The target was the succinyl-CoA synthetase beta chain with its ATP-grasp domain, possibly represented here by only part of the protein.

Target sequence: MRDQSQEDPREAQAAQWELNYVALDGNIGCMVNGAGLAMGTMDIVKLHGGEPANFLDVGGGATKERVTEAFKIILSDDKVKAVLVNIFGGIVRCDPDR

Starting nanobody, numbered sequentially along the chain: EVQLQESGGGLVQAGGSLRLSCAASGRTSRILIMGWFRQAPGKEREFVAEIIRIAGITYYADSVKGRFTISRDNAKNTVYLQMNSLKPEDTAVYYCAAQLVTSSTFDYWGQGTQVTVSS

Backbone model:
């Protein structure tokens, strides 16, 4: 059901762009292209002592607009202090304060 | 609260190269995208290239693909536009622009730098 999407406006925003976003409690944003990459990316977050702030799957097309919106959604969460991006077959760390 | 300053424009012969720079100052940590636009006299401003600052992901207008490269140096809060194989049609004022993470539009613009390509 959709009640939990109403508890986090980021989930509703993501749905407008057909992005698969799930809010979590940690401080490392995650952006992936495909659910299989999500497991590995979240494991790397935990291996290095972080916790994921979200799951976000860009899905079936990493267009400029959808990737831009994905970053806006992830970075709207004030807990996020870095973002791991695994869209292009490798993990890239992005630090919004740098 | 973001200021953008372009530099590197000038006169160059067709086939030549030029590198533009755009230095950002102020509250630069909130910038999500930096980009380049251009405007020739009597024409509408057109998109050239952009880069997602924190990830290095780039996008280009079809008219410049393969000839222009946008890049960044986040330590200096600067983006660059390397323009190769220049054509007289590239003659324009080039503007740097920034879009904040909280915005849907490019809200910050530089004053522009003139690029003139002679045949």
């Amino acid at each position: 059901m959709r009640d939990q999407s109403q508890e986090d406006p980021r989930e509703a925003q993501a749905a407008q762009w057909e992005l698969n976003y799930v809010a979590l409690d940690g401080n490392i944003g995650c952006m992936v292209n495909g659910a299989g990459l999500a497991m590995g990316t979240m494991d790397i977050v935990k291996l290095h002592g972080g916790e994921p702030a979200n799951f976000l799957d860009v899905g079936g097309g990493a267009t400029k607009e959808r990737v831009t919106e994905a970053f806006k959604i992830i970075l709207s969460d004030d807990k996020v202090k870095a973002v791991l991006v695994n869209i292009f077959g490798g993990i890239v760390r992005c630090d919004p304060d740098r | 609260e973001v200021q953008l300053q372009e530099s590197g424009g000038g006169l160059v012969q067709a086939g030549g190269s030029l590198r533009l720079s755009c230095a950002a100052s102020g509250r630069t940590s909130r910038i999500l995208i930096m980009g380049w636009f251009r405007q020739a006299p009597g024409k509408e401003r057109e998109f050239v290239a952009e880069i997602i600052r924190i990830a290095g992901i780039t996008y280009y207008a079809d008219s410049v693909k393969g000839r222009f490269t946008i890049s960044r140096d986040n330590a200096k809060n600067t983006v660059y536009l390397q323009m190769n194989s220049l054509k007289p049609e590239d003659t324009a004022v080039y503007y740097c622009a920034a879009q904040l993470v909280t915005s849907s539009t490019f809200d910050y613009w530089g004053q522009g730098t003139q690029v003139t390509v002679s045949s």

All structures and binding changes described here were computational predictions, not experimental observations.

The first candidate put leucine in place of the binder's Ile54 and proline in place of Ala55, both in CDR2. Both original residues rested against the target's Phe71, and Ile54 also reached Cys94. Predicted binding deteriorated relative to the starting design, which remained the incumbent. No reliable pose emerged. Leucine branches differently from isoleucine and proline restricts the backbone, so either could have disturbed the fit.

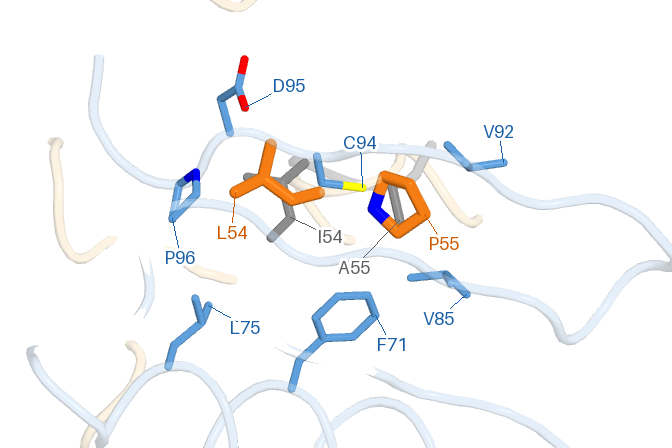
Leucine and proline in place of Ile54 and Ala55 near the target's Phe71 and Cys94, with old side chains gray, new ones orange and target residues blue. Throughout, dashed lines are the polar contacts of just the one model drawn; the text goes by what most predictions agree on, which may be fewer bonds.

The next candidate had phenylalanine in place of Ile52 and glutamate in place of Tyr59. These CDR2 residues had lain against the target's Phe71 and Lys64, respectively. The pair was predicted to make the nanobody bind worse and was dropped. The model could not place it with confidence, and the effects of added bulk at 52 and a lost ring at 59 could not be separated.

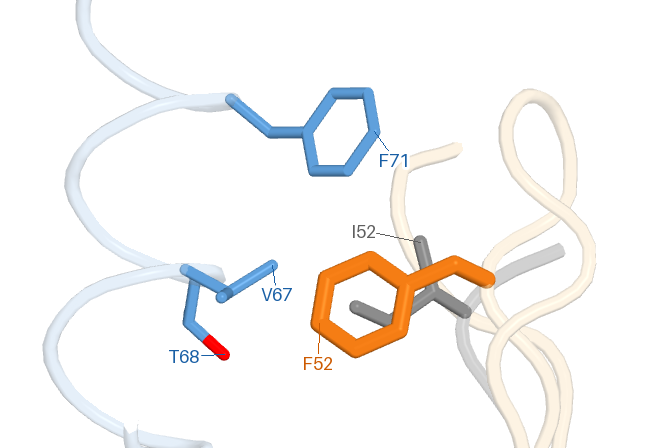
Phenylalanine in place of Ile52, beside the target's Val67, Thr68 and Phe71.

Phenylalanine in place of Ile54 was tried alone, altering the contact with the target's Phe71 and Cys94. For this variant, the modelled interface bound worse, and the incumbent stayed. The pose was uncertain, but the outcome suggested that hydrophobicity was not enough here and that shape mattered too.

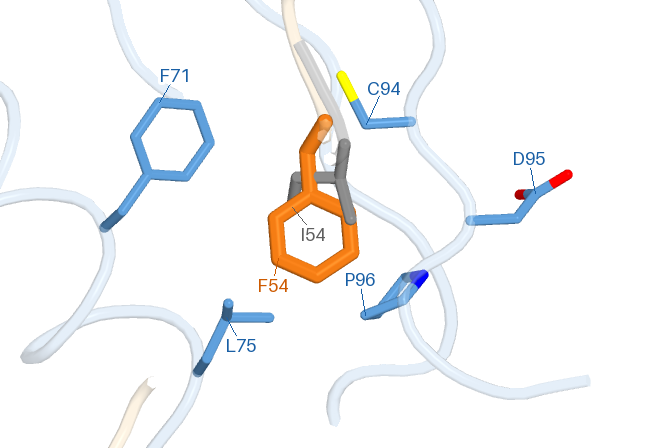
Phenylalanine in place of Ile54, near the target's Phe71, Cys94 and Pro96.

In CDR1, valine was put in place of Ile33, which had pressed against the target's Thr68. The computed verdict was improved binding, and this candidate became the incumbent. Val33 only grazed Thr68, but contacts appeared elsewhere: the binder's framework Phe47 met the target's Lys64, Ile52 reached Val67, and Tyr59 hydrogen-bonded to the backbone of Ala62. The salt bridge from the binder's Glu50 to Lys64 disappeared. Removing one methyl group probably let the nanobody settle more snugly against the target's helix.

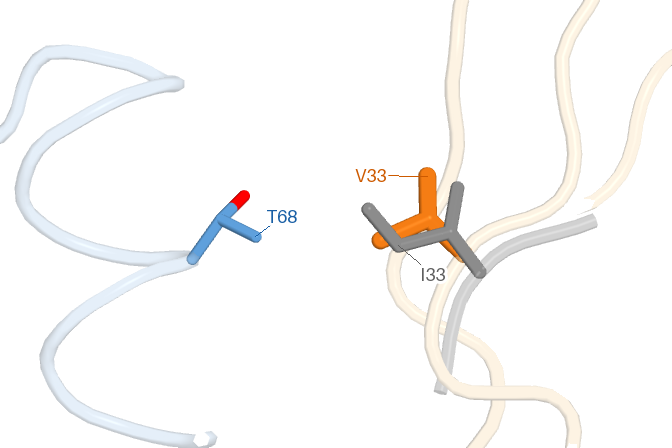
Valine in place of Ile33, beside the target's Thr68.

Proline in place of Ile52 was then combined with asparagine in place of Ser104, in CDR3. Ile52 had touched the target's Val67 and Phe71, while Ser104 had hydrogen-bonded to its Lys72. There was reason to expect much weaker binding, and neither mutation was kept. No dependable pose was found. Proline may have distorted CDR2 and given up hydrophobic contact, though asparagine could also have contributed.

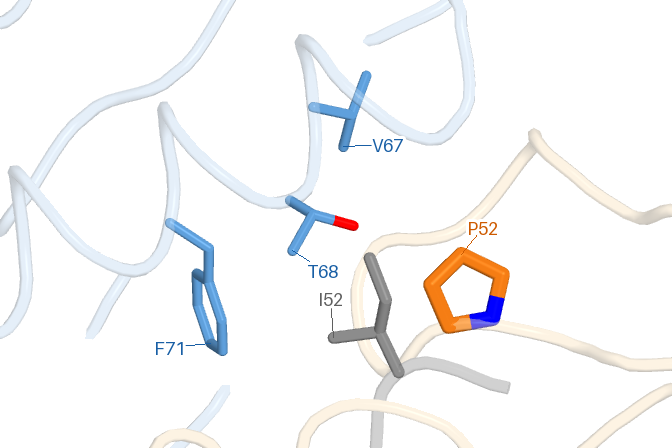
Proline in place of Ile52, near the target's Val67, Thr68 and Phe71.

Aspartate in place of Tyr59 changed a binder residue that lay across the target's Thr63, Lys64 and Val67 and hydrogen-bonded to the Ala62 backbone. Predicted affinity stood far below that of the incumbent, and the model settled on no convincing complex. A short carboxylate probably could not replace the ring's broad surface and reach, even with a lysine nearby. The earlier candidate with glutamate here was consistent with that reading.

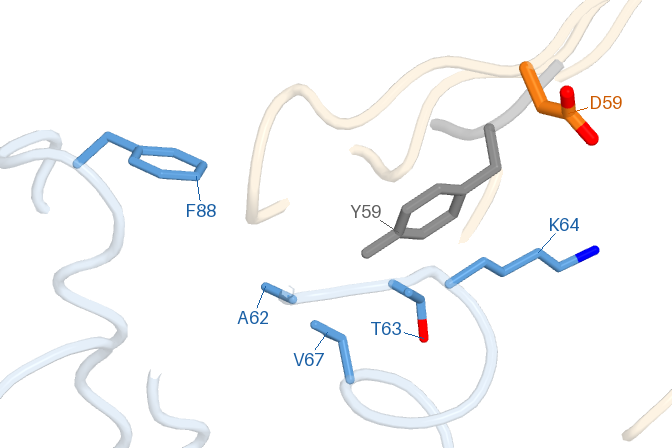
Aspartate in place of Tyr59, with the target's Ala62, Thr63, Lys64 and Val67.

Another candidate carried valine in place of Ile54, which by then contacted the target's Phe71, Cys94 and Pro96. Modelled binding deteriorated sharply versus the incumbent, and no trustworthy pose remained. Valine keeps isoleucine's branching but is one carbon shorter. Since larger phenylalanine had also lost ground, the site seemed to require a close match in size and shape.

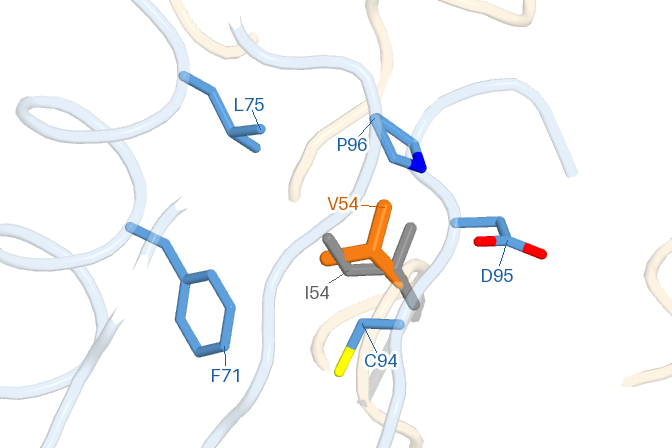
Valine in place of Ile54, near the target's Phe71, Cys94 and Pro96.

Glutamine was put in place of Glu50, a CDR2 residue still touching the target's Lys64 but no longer forming a salt bridge with it. This was predicted to make the nanobody bind better, and the candidate became the incumbent. Gln50 touched Lys64 just as before, so the contacts did not explain the gain. Possibly a neutral amide was cheaper to bury than a charge without a partner.

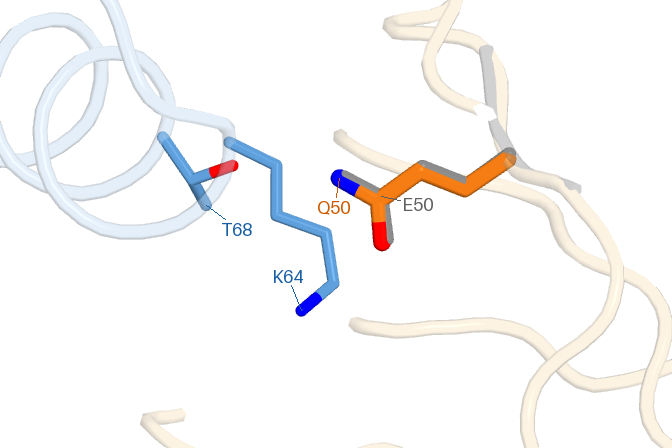
Glutamine in place of Glu50, beside the target's Lys64 and Thr68.

Tyrosine in place of Ile54 again altered the side chain facing the target's Phe71, Cys94 and Pro96. The computed interface bound far worse, and the mutation was discarded. With no credible pose to inspect, the likeliest inference was that a flat ring fitted poorly in the space isoleucine had filled.

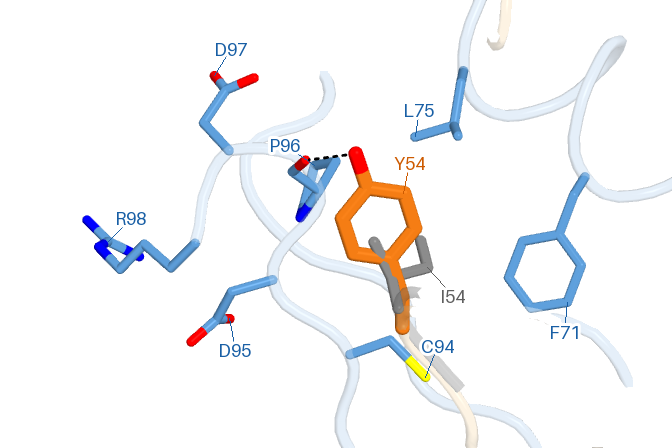
Tyrosine in place of Ile54, near the target's Phe71, Cys94 and Pro96.

Two CDR3 mutations came together: glutamate in place of Gln99 and glycine in place of Ser103. Gln99 had only brushed the target's Thr68 and Lys72, and Ser103 had made a backbone hydrogen bond to Lys72. The predicted verdict was improved binding, and both passed into the new incumbent. Glu99 lay against Lys72 and formed a salt bridge with it, while Gly103 preserved the backbone bond. The binder's Leu32 gained contact with Lys72, and Ser104 lost its hydrogen bond. Charge pairing and a more pliable loop were both plausible causes, and neither mutation was tested alone.

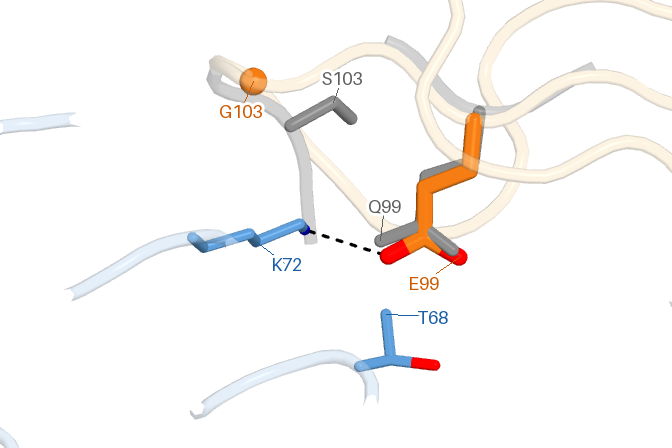
Glutamate and glycine in place of Gln99 and Ser103, with the target's Thr68 and Lys72.

Next came phenylalanine in place of Leu100, a CDR3 residue that scarcely met the target's Lys72. Binding was expected to be neither appreciably stronger nor weaker, so leucine stayed. The ring made equally little contact, and the binder's Ile52 slipped away from the target's Val67. Position 100 seemed too peripheral for extra bulk to matter much.

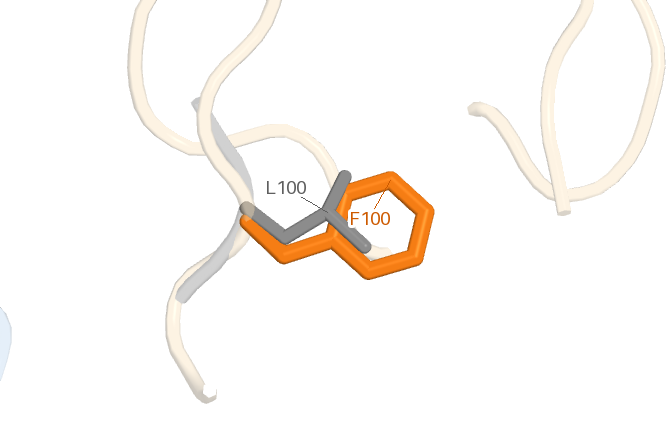
Phenylalanine in place of Leu100, with no target residue near enough to draw.

Isoleucine in place of Val33 restored the original residue where valine had lightly touched the target's Thr68. Computed affinity stood below that of the incumbent, and valine was retained. Ile33 pressed on Thr68 again, but the binder's Ile52 lost the target's Val67. More contact at one position apparently came at the expense of the fit next door.

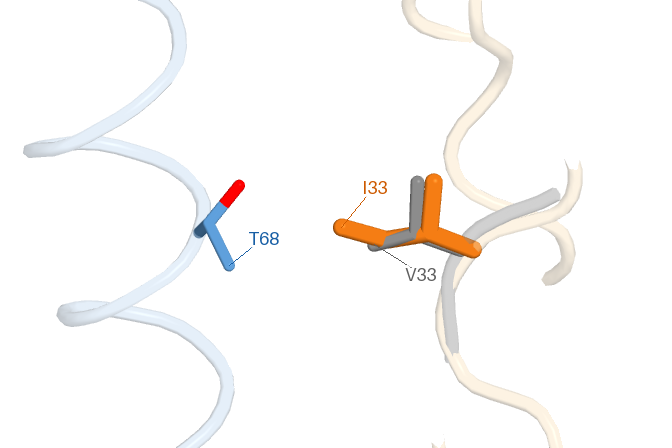
Isoleucine in place of Val33, beside the target's Thr68.

Proline was put in place of Gly103, whose backbone hydrogen-bonded to the target's Lys72. Predicted binding deteriorated, leaving the incumbent unchanged. Pro103 made no lasting contact with the target. Its ring limits backbone angles and removes the amide hydrogen, either of which might have broken the bond.

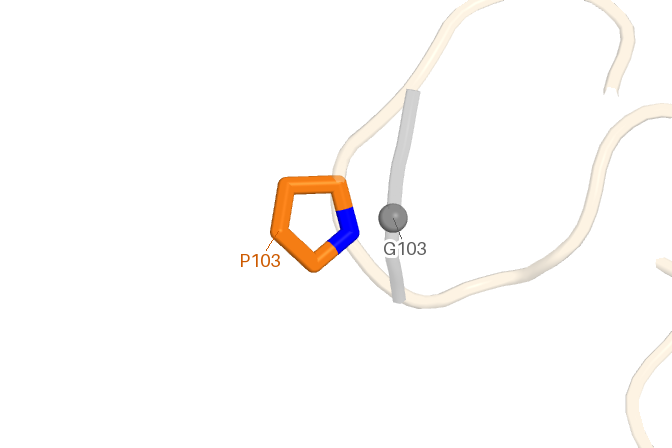
Proline in place of Gly103, with no target residue within drawing range.

Histidine in place of Val33 changed the residue skimming the target's Thr68 once more. It was predicted to make the nanobody bind far worse and was rejected. His33 did hydrogen-bond to Thr68, as did the binder's Gln50 to the target's Lys64. However, the binder's Phe47, Ile52 and Ile57 lost the target's Lys64, Val67 and Phe71, respectively. Like isoleucine, the larger residue probably acted as a wedge, and the new hydrogen bonds did not compensate.

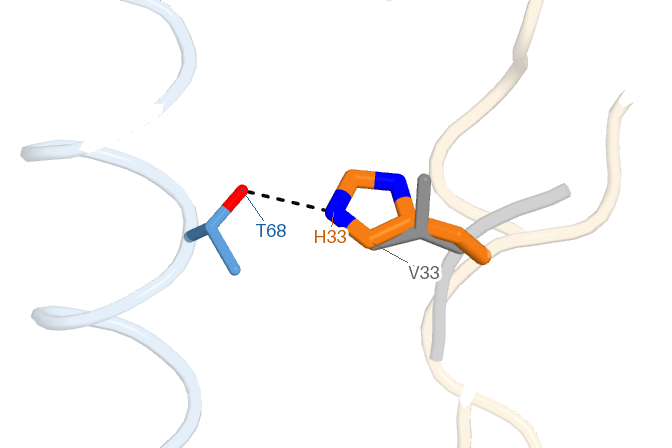
Histidine in place of Val33, beside the target's Thr68.

Lysine in place of Gly103 added a side chain where only the backbone had bonded to the target's Lys72. The modelled interface bound worse, and glycine stayed. The bond survived, so the contacts offered no explanation. A positive charge near Lys72 or reduced loop flexibility may have been responsible.

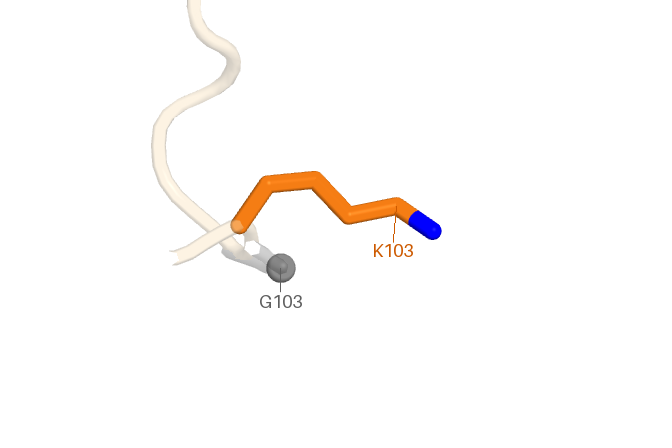
Lysine in place of Gly103, with no target residue close enough to show.

Arginine was put in place of Ile57, a CDR2 residue nestled against the target's Phe71 and Phe88. The computed verdict was greatly reduced binding, and the incumbent stood. The pose could not be assigned reliably, but a long, charged side chain was probably ill suited to this hydrophobic patch.

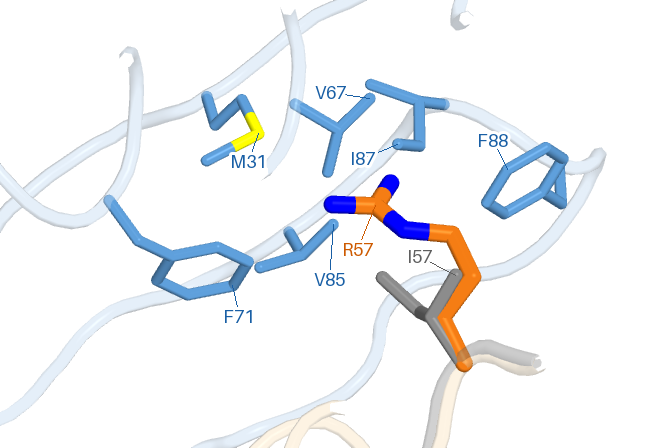
Arginine in place of Ile57, laid onto the earlier design's pose near the target's Phe71 and Phe88.

Proline in place of Arg53 was paired with aspartate in place of Gly103. Arg53, in CDR2, had hydrogen-bonded to the backbone of the target's Pro96 and Arg98, while Gly103 had bonded to its Lys72. There was reason to expect weaker binding, and the pair was set aside. Pro53 held no steady contact, whereas Asp103 kept the backbone bond. The binder's Tyr59 gained a hydrogen bond to the target's Thr63 backbone, and Ile52 lost Val67. Losing the arginine's bonds was a plausible cause, though aspartate may have shared the cost.

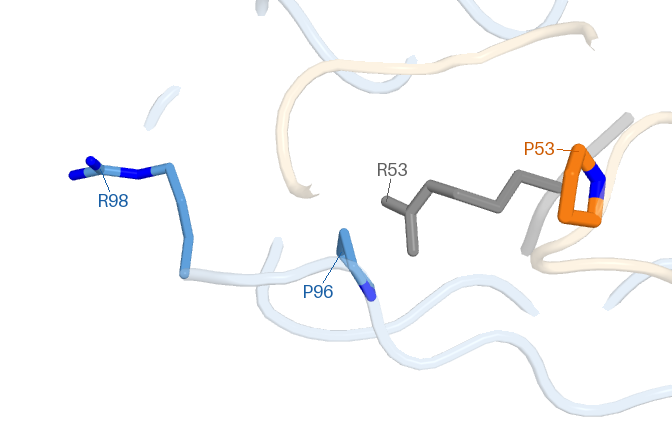
Proline in place of Arg53, with the target's Pro96 and Arg98.

The best design overall carried valine in place of Ile33, glutamine in place of Glu50, glutamate in place of Gln99 and glycine in place of Ser103. It was predicted to bind far better than the starting nanobody, with moderate confidence in the modelled interface.

Final sequence: EVQLQESGGGLVQAGGSLRLSCAASGRTSRILVMGWFRQAPGKEREFVAQIIRIAGITYYADSVKGRFTISRDNAKNTVYLQMNSLKPEDTAVYYCAAELVTGSTFDYWGQGTQVTVSS

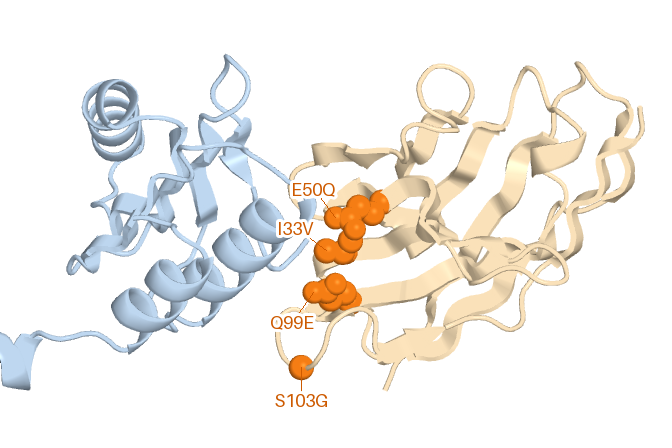
The whole final complex, with the target pale blue, the binder pale orange and the side chains that differ from the start as orange spheres.

For this target, the predictions favored close hydrophobic packing around its Phe71, supplied by the binder's Leu32, Ile52, Ile54, Ala55 and Ile57, with Val101 covering the target's nearby Leu75. Position 54 was especially selective, preferring isoleucine to both shorter and aromatic replacements. Around the target's Lys64, they favored the binder's Tyr59 and Phe47 with neutral glutamine at 50. Its Lys72 was best served by glutamate at 99 together with glycine at 103, and the backbone of its Pro96 and Arg98 offered hydrogen bonds to the binder's Arg53. Small valine at 33 appeared to let these contacts form together. The predictions argued against larger residues at 33, arginine at 57, an acid at 59, and proline or lysine at 103. Prolines in CDR2 also appeared only in losing candidates, although always alongside another mutation.